Reshaping a nanobody against a lipocalin-like domain

The target is a lipocalin-like domain-containing protein from Cyclobacteriaceae, and the sequence used here may be one domain of it.

Target sequence: MELLEGQFPLGVWTDLRYEQEALVLNRSEELKKNTMGYVFKANGTLIVRDLAGWCGTPPIITDDYSGKWRLQGNILKIERQYWGGSFIQQWEILEAGSQQATIKLIESESRN

Starting nanobody: EVQLVESGGGLVQAGGSLRLSCVASGISSSLVVMAWYRQPPGNERDWVATIAPFLTFYADSVKGRFTVSRDNAKNTLYLQMNSLEPEDTATYYCWDWKYDIWGQGTLVTVSS

Here is the predicted structure of the unmutated complex.
């Protein structure tokens, strides 16, 4: 099956912002330095650029973490690593266009 | 141009509770990753808690007692501090990852 090029979640998404309690993601050609972002690949794998952990002082650094994703209806299920372990999240897709998507976190469960 | 202003500090008895606020102003896009730090008198600034889109993280010393949260409509970050102990006495600072800026701090004094 092919999700059409440019359809959420496939591709690179960054420049995150909140609209009320929803999170808006914007399509990008590549991940950005020192900026949170996601790369959803067609084979169900995911790369997340996120904070590399806490450190007591700036500059703040990022790291790339691996994960997996699957889409079930309008629910995007994500399993990913982060600096403190791993977690499972479910995102409800509220709106999705080729350049911008809006999601709401509906569940998050951390694992050590 | 971007500014963070903390408030809500004060004197509280041990076992008490206090809620700190950090209002962000001068921003053109929402703040996504923010943190609280604290500096006890005569000591280094220590990390307290971080909030990211789908995750919250806490220093071991405050887990279960402190809760970080946000109100995106008001561009405000909160730190709810419960079961306060004299060791929590410090100046509390909020910090933003995107702009790498600090607020001026708000003093919390916990008396026995």
């Amino acid at each position: 099956m092919e999700l059409l090029e440019g359809q959420f979640p496939l591709g690179v998404w960054t420049d995150l912002r909140y609209e009320q309690e929803a999170l808006v993601l914007n399509r990008s050609e590549e991940l950005k330095k020192n900026t949170m972002g996601y790369v959803f690949k067609a084979n169900g794998t995911l790369i997340v650029r996120d904070l590399a952990g806490w450190c007591g002082t700036p500059p703040i650094i990022t790291d790339d973490y691996s994960g997996k994703w699957r889409l079930q209806g309008n629910i995007l299920k994500i399993e990913r690593q982060y600096w403190g372990g791993s977690f499972i999240q479910q995102w409800e897709i509220l709106e999705a266009g080729s350049q911008q998507a809006t999601i709401k976190l509906i569940e998050s469960e951390s694992r050590n | 141009e971007v500014q963070l202003v903390e408030s809500g500090g004060g004197l509280v008895q041990a076992g008490g509770s206090l809620r700190l606020s950090c209002v962000a102003s001068g921003i053109s896009s929402s703040l996504v990753v923010m943190a609280w730090y604290r500096q006890p008198p005569g000591n280094e600034r220590d990390w307290v808690a971080t909030i990211a889109p789908f995750l919250t993280f806490y220093a071991d010393s405050v887990k279960g007692r402190f809760t970080v949260s946000r109100d995106n409509a008001k561009n405000t970050l909160y730190l709810q501090m419960n079961s306060l102990e004299p060791e929590d006495t410090a100046t509390y600072y909020c910090w933003d990852w995107k702009y790498d800026i600090w607020g001026q701090g708000t003093l919390v004094t916990v008396s026995s």

The site combines strand residues, including Tyr18, Leu23, Leu51, Phe87 and Trp91, with loops carrying Trp54, Ile60 and Tyr82. The nanobody meets it with all three binding loops (CDR1, CDR2 and CDR3) and some framework. Numbering is sequential along each chain, without an antibody scheme.

Every structure and binding effect described here is computed, not measured. Each candidate is compared with the parent sequence, the best design up to that point. Replacements are always in the nanobody.

The first candidate has proline in place of Ser30 and methionine in place of Leu31 in CDR1, with phenylalanine in place of Leu55 in CDR2. It is predicted to be tolerated. Positions 30 and 31 meet target Tyr18 much as before, while Phe55 keeps target Phe87 but loses Tyr82. The parent stays.

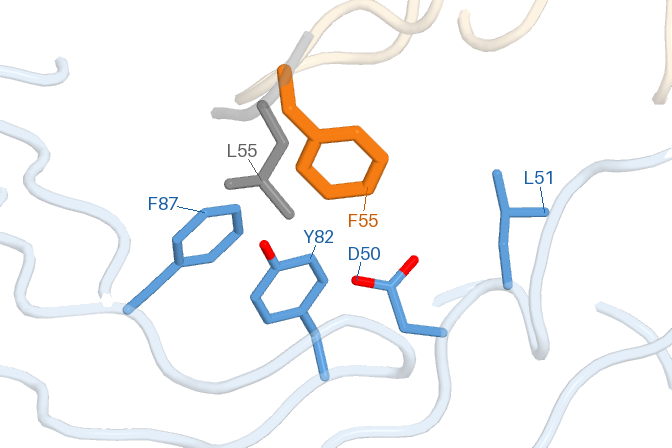
Phenylalanine in place of Leu55 near target Tyr82 and Phe87, with the old side chain gray, the new one orange and target residues blue. Throughout, dashed lines are the polar contacts of just the one model drawn; only those that persist from model to model count as bonds in the text.

Phenylalanine in place of Val32 in CDR1, with tyrosine in place of Leu55, performs about like the parent in silico. Phe32 trades target Arg17 for Met36. Tyr55 keeps leucine's aromatic partners, reaches target Leu51 and hydrogen-bonds to target Asp50. The extra contacts bring no clear gain, so neither replacement is kept.

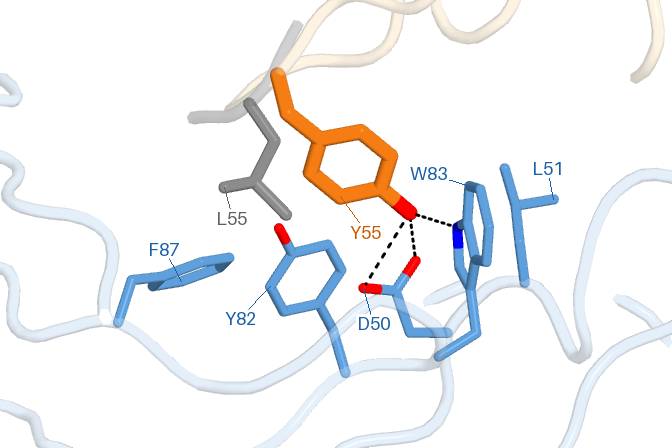
Tyrosine in place of Leu55, with target Asp50, Leu51, Tyr82 and Phe87.

Glutamate in place of Leu31, with tyrosine in place of Phe54 and proline in place of Phe57 in CDR2, is also predicted to be tolerated. Phe54 sits in a largely hydrophobic pocket of target Leu23, Gln89, Trp91, Ile103 and Leu105. Tyr54 moves to target Met36 and Phe87 and hydrogen-bonds to Asp50, perhaps offsetting the loss. Pro57 swaps target Tyr82 for Trp54, and Glu31 stays peripheral. The parent is unchanged.

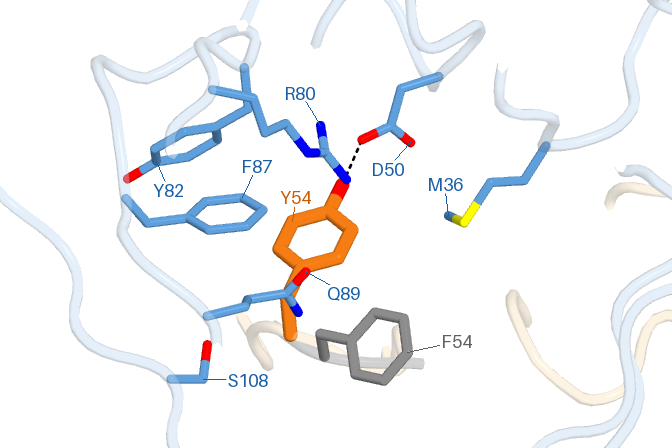
Tyrosine in place of Phe54, with target Met36, Asp50, Phe87 and Gln89.

With tyrosine in place of Val32 and methionine in place of Val33, both in CDR1, the nanobody is less likely to bind, by the model. The valines lie against target Leu16 and Arg17 and close to Met36. No reliable pose emerges, so crowding by the larger pair is only a guess.

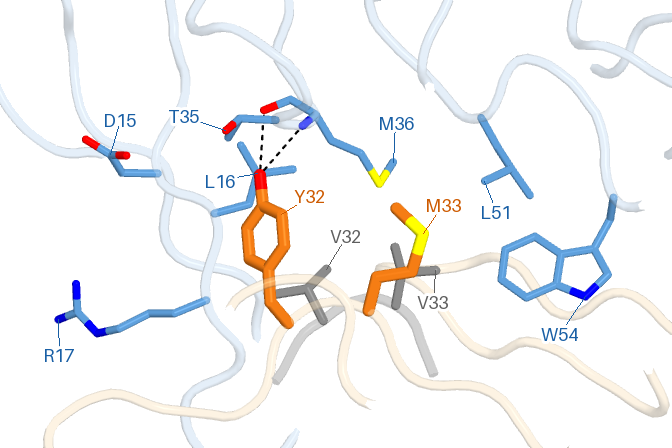
Tyrosine and methionine in place of Val32 and Val33, with target Leu16, Arg17 and Met36.

Valine in place of Ser29 in CDR1, with phenylalanine in place of Trp97 in CDR3, is predicted to be advantageous. Val29 grazes target Arg17, where serine had no steady contact. Phe97 gives up target Met36 but keeps Asn34, Leu51, Ile60 and Thr62, suggesting that the smaller ring covers this patch well enough. Framework Trp47 gains a hydrogen bond to the backbone of target Trp54. Neither replacement can be credited alone, and both enter the new parent sequence.

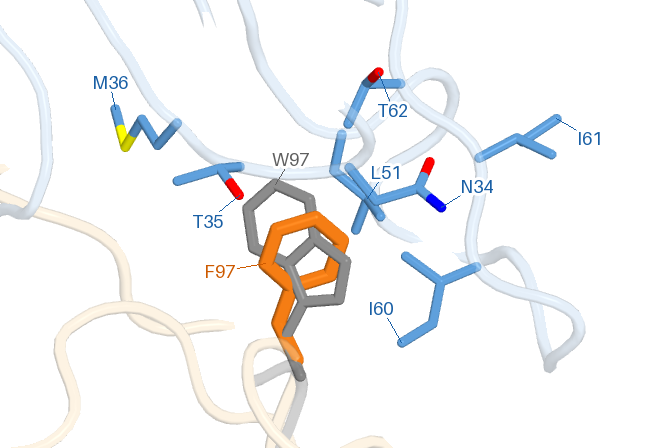
Phenylalanine in place of Trp97, with target Asn34, Met36, Leu51, Ile60 and Thr62.

Alanine in place of Ser30, with tyrosine in place of Phe54, is predicted to be severely damaging, and no dependable pose results. In this parent, Ser30 hydrogen-bonds to the backbone of target Tyr18, which alanine's side chain cannot do. Tyr54 adds a hydroxyl at the hydrophobic pocket, but was tolerated earlier, so its effect may depend on context.

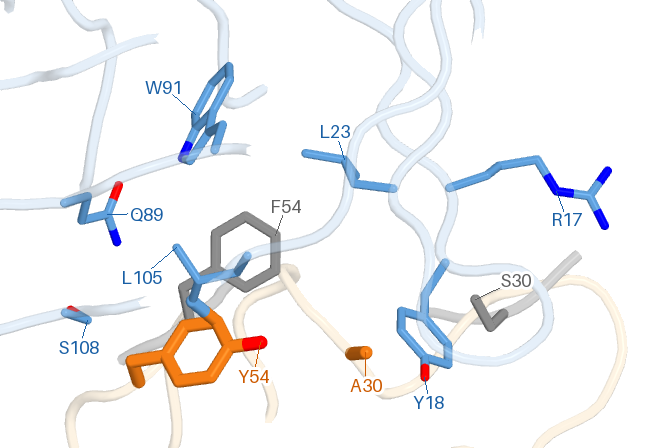
Tyrosine in place of Phe54 and alanine in place of Ser30, with target Tyr18, Leu23 and Trp91.

The next candidate has asparagine in place of Thr50 in CDR2, glutamine in place of Leu55 and glutamate in place of Asp100 in CDR3. It underperforms badly in silico. Asn50 meets target Trp54 more fully, Gln55 still touches target Phe87, and Glu100 remains marginal. Polar amides may suit these aromatic surfaces poorly, and Trp47 loses its hydrogen bond.

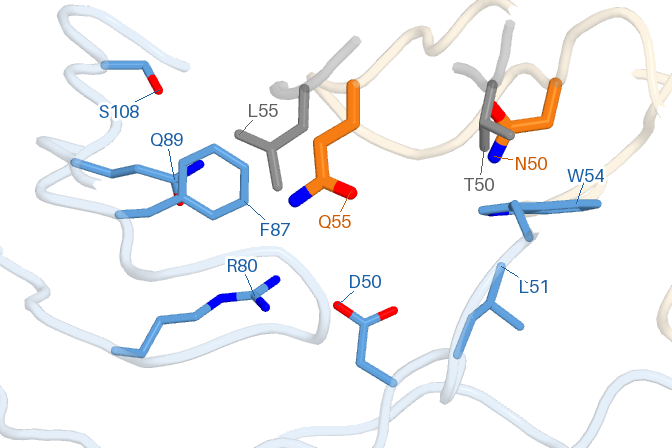
Glutamine in place of Leu55 and asparagine in place of Thr50, with target Trp54 and Phe87.

Proline in place of Val29, tyrosine in place of Val32 and phenylalanine in place of Leu55 make binding much less likely, by the model. No pose is reliable. Val32 nestles against target Leu16, Arg17 and Tyr18, and since Tyr32 has now appeared twice without a settled pose, it is a plausible suspect.

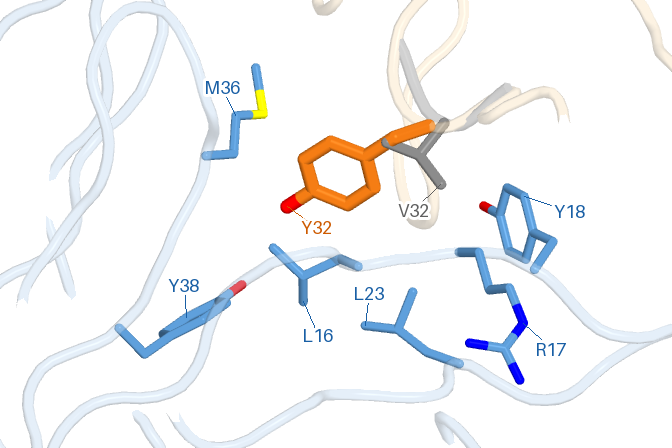
Tyrosine in place of Val32, with target Leu16, Arg17 and Tyr18.

Proline in place of Ser30, with arginine in place of Trp95 and asparagine in place of Asp100 in CDR3, is predicted to be highly damaging. The pose is uncertain. Trp95 covers target Leu51, Pro58 and Ile60, a nonpolar surface probably ill suited to a charge. Proline also removes Ser30's hydroxyl, while Asp100 has little contact to lose.

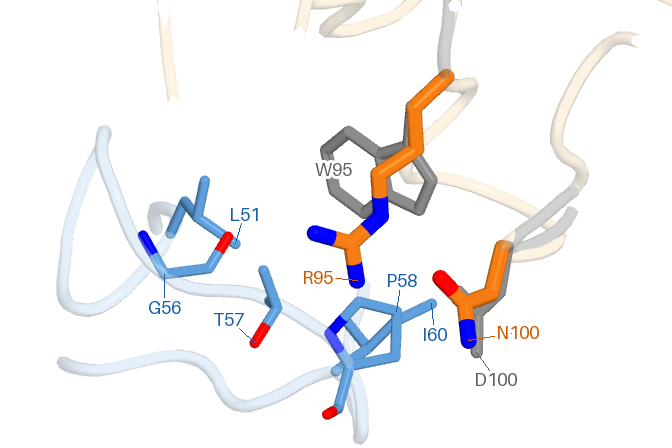
Arginine in place of Trp95 and asparagine in place of Asp100, laid onto the parent's pose near target Leu51, Pro58 and Ile60.

A candidate with threonine in place of Val29, asparagine in place of Leu55 and glutamate in place of Phe97 underperforms in silico. Thr29 only brushes the target, and Asn55 adds a hydrogen bond to target Asp50. Glu97 keeps just Ile60 of the ring's target partners, the pose shifts and the Trp47 bond disappears. A carboxylate seems a poor cover for this patch.

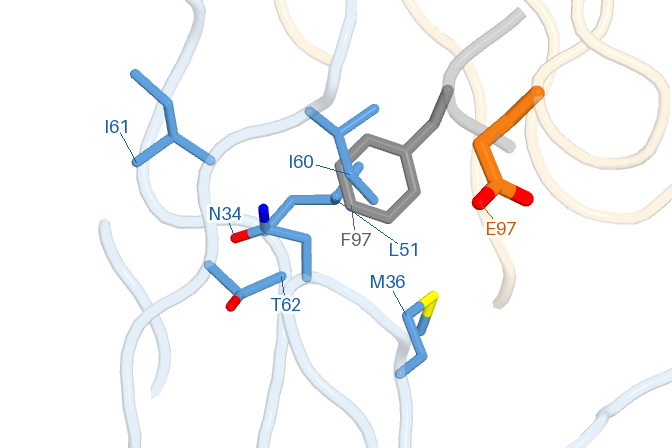
Glutamate in place of Phe97, with target Asn34, Leu51, Ile60 and Thr62.

With lysine in place of Ala52 in CDR2 and tyrosine in place of Asp100, binding is far less likely, by the model. The original residues only skim target Tyr18 and Pro58, respectively. Both replacements add bulk, but without a trustworthy pose the contacts cannot explain the result.

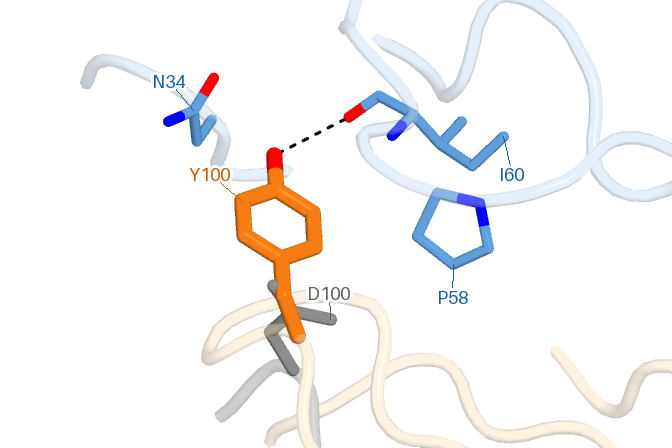
Tyrosine in place of Asp100, with target Asn34, Pro58 and Ile60.

Phenylalanine in place of Val32, with methionine in place of Pro53 in CDR2, is predicted to be very damaging and yields no settled pose. Pro53 rests on target Leu23 and Met36, and its rigid ring may help position neighbouring Phe54. Phe32 was tolerated in the starting design, which points tentatively to Met53 or the combination.

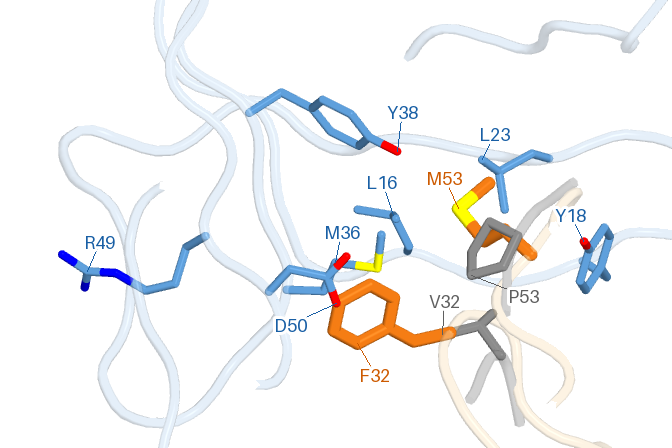
Phenylalanine and methionine in place of Val32 and Pro53, laid onto the parent's pose near target Leu16, Leu23 and Met36.

Isoleucine in place of Ser30, glutamate in place of Val32 and phenylalanine in place of Leu55 together underperform by a wide margin in silico. The model cannot place the nanobody reliably. Losing serine's hydrogen bond while putting a charge beside target Leu16 may unsettle CDR1.

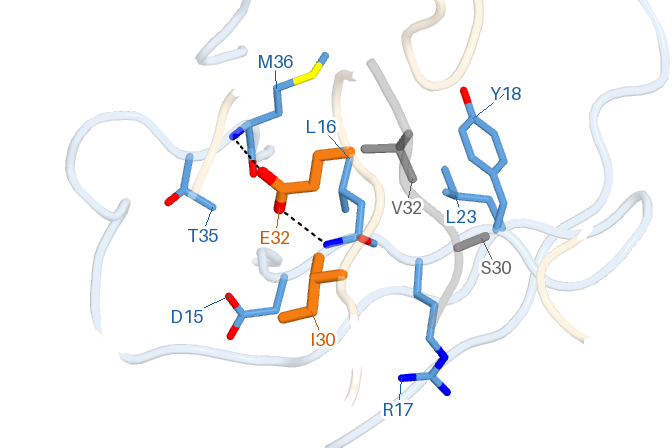
Glutamate in place of Val32 and isoleucine in place of Ser30, with target Leu16, Arg17 and Tyr18.

Glutamate in place of Val29, with tyrosine in place of Ser30, is predicted to be damaging. Glu29 lies against target Arg17, and Tyr30 against target Tyr18 and Glu19. However, the hydrogen bonds from Ser30, from Trp47 and from Phe54's backbone to target Gln89 all vanish, apparently outweighing the added packing.

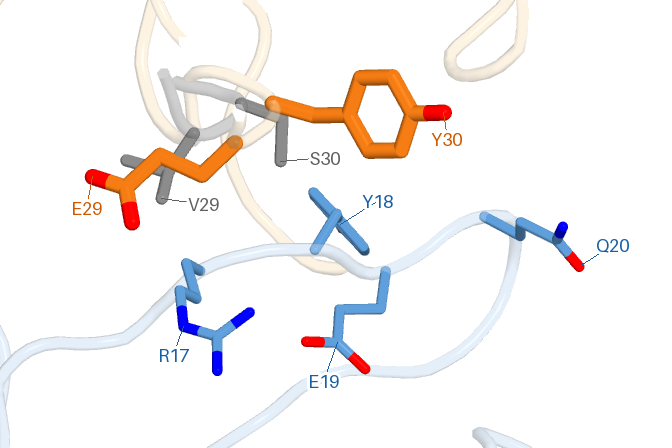
Tyrosine in place of Ser30 and glutamate in place of Val29, with target Arg17, Tyr18 and Glu19.

The nanobody with leucine in place of Ser30, isoleucine in place of Leu55 and methionine in place of Phe97 is less likely to bind, by the model. Leu30 touches target Tyr18 without hydrogen bonding, and Ile55 adds target Tyr82. Met97 retains only target Leu51, suggesting that this position needs a ring's breadth as well as hydrophobicity. The Trp47 bond is lost again.

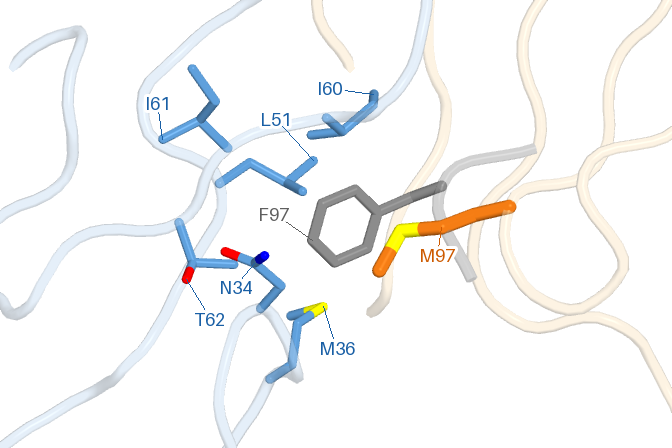
Methionine in place of Phe97, with target Asn34, Leu51, Ile60 and Thr62.

Tyrosine in place of Thr50, with phenylalanine in place of Pro53, is predicted to be strongly damaging. No credible pose is found. Large rings may not fit where compact residues face target Trp54, Leu23 and Met36.

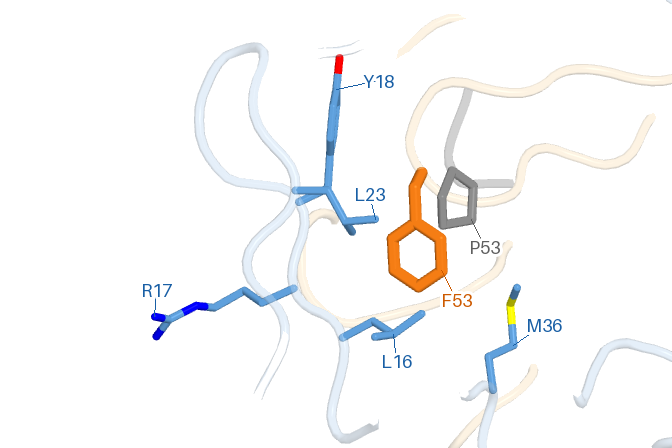
Phenylalanine in place of Pro53, with target Leu23 and Met36.

Valine in place of Thr50, with leucine in place of Phe54, underperforms sharply in silico. Val50 rests against target Trp54, and Leu54 keeps most of the pocket but loses target Gln89. Framework Tyr37 and Trp47 lose their bonds to the backbone of target Gly56 and Trp54. The smaller pocket residue may seat the nanobody differently, though the pair cannot be separated.

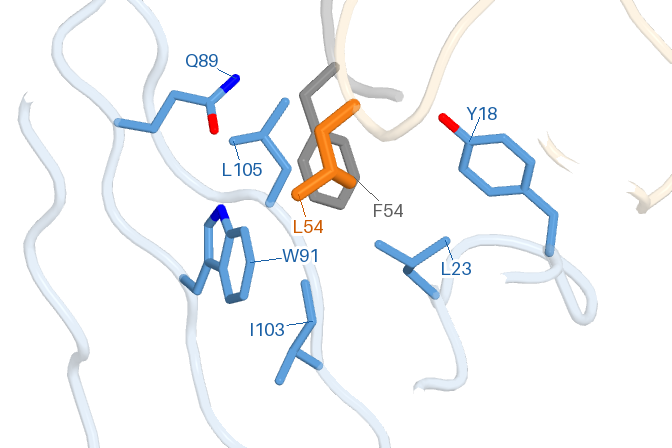
Leucine in place of Phe54, with target Leu23, Gln89, Trp91, Ile103 and Leu105.

Proline in place of Val29, proline in place of Thr50 and isoleucine in place of Leu55 are together predicted to be advantageous. Pro29 makes a backbone-to-backbone hydrogen bond with target Tyr18, as Ser30's bond to that residue disappears. Pro50 sits against target Trp54, which threonine only grazed, and nanobody Ala35 joins it. Ile55 reaches target Tyr82 and Trp83 as well as Phe87. Compact nonpolar residues appear to suit these aromatic surfaces, but Pro29 and Ile55 also occurred in losing candidates, so credit belongs to the combination. All three are kept.

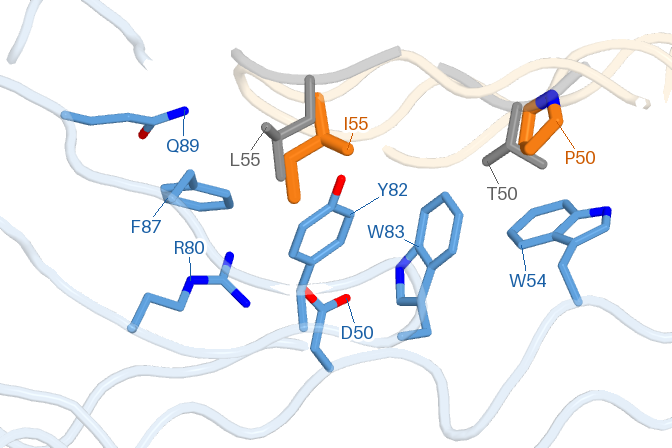
Isoleucine in place of Leu55 and proline in place of Thr50, with target Trp54, Tyr82, Trp83 and Phe87.

This is the best design overall, carrying Pro29, Pro50, Ile55 and Phe97. It far outperforms the start in silico, although its predicted interface is only moderately confident.

Final nanobody: EVQLVESGGGLVQAGGSLRLSCVASGISPSLVVMAWYRQPPGNERDWVAPIAPFITFYADSVKGRFTVSRDNAKNTLYLQMNSLEPEDTATYYCWDFKYDIWGQGTLVTVSS

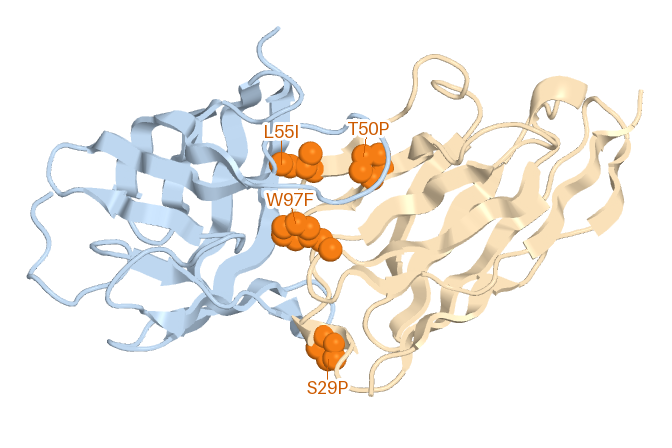
The final complex, with the target pale blue, the nanobody pale orange and side chains that differ from the start as orange spheres.

The predictions favor a binder that covers the target's nonpolar patches closely. Phenylalanine at nanobody position 54 fills the pocket around target Leu23 and Trp91, with Pro53 beside it. Compact nonpolar residues at 50 and 55 meet target Trp54 and the Tyr82, Trp83 and Phe87 cluster. Aromatic rings at 95 and 97 cover the surface around target Ile60, and valine at 32 fits against target Leu16 through Tyr18.

They also favor hydrogen bonds to the target's backbone, at Tyr18 from CDR1 and at Trp54 and Gly56 from the framework. Every losing candidate with an interpretable pose lacks the Trp47 bond. On this evidence, mostly from combined replacements, it is best to avoid charge at 32, 95 and 97, large side chains at 50, 52 and 53, amides at 55, and giving up the ring at 54 or 97.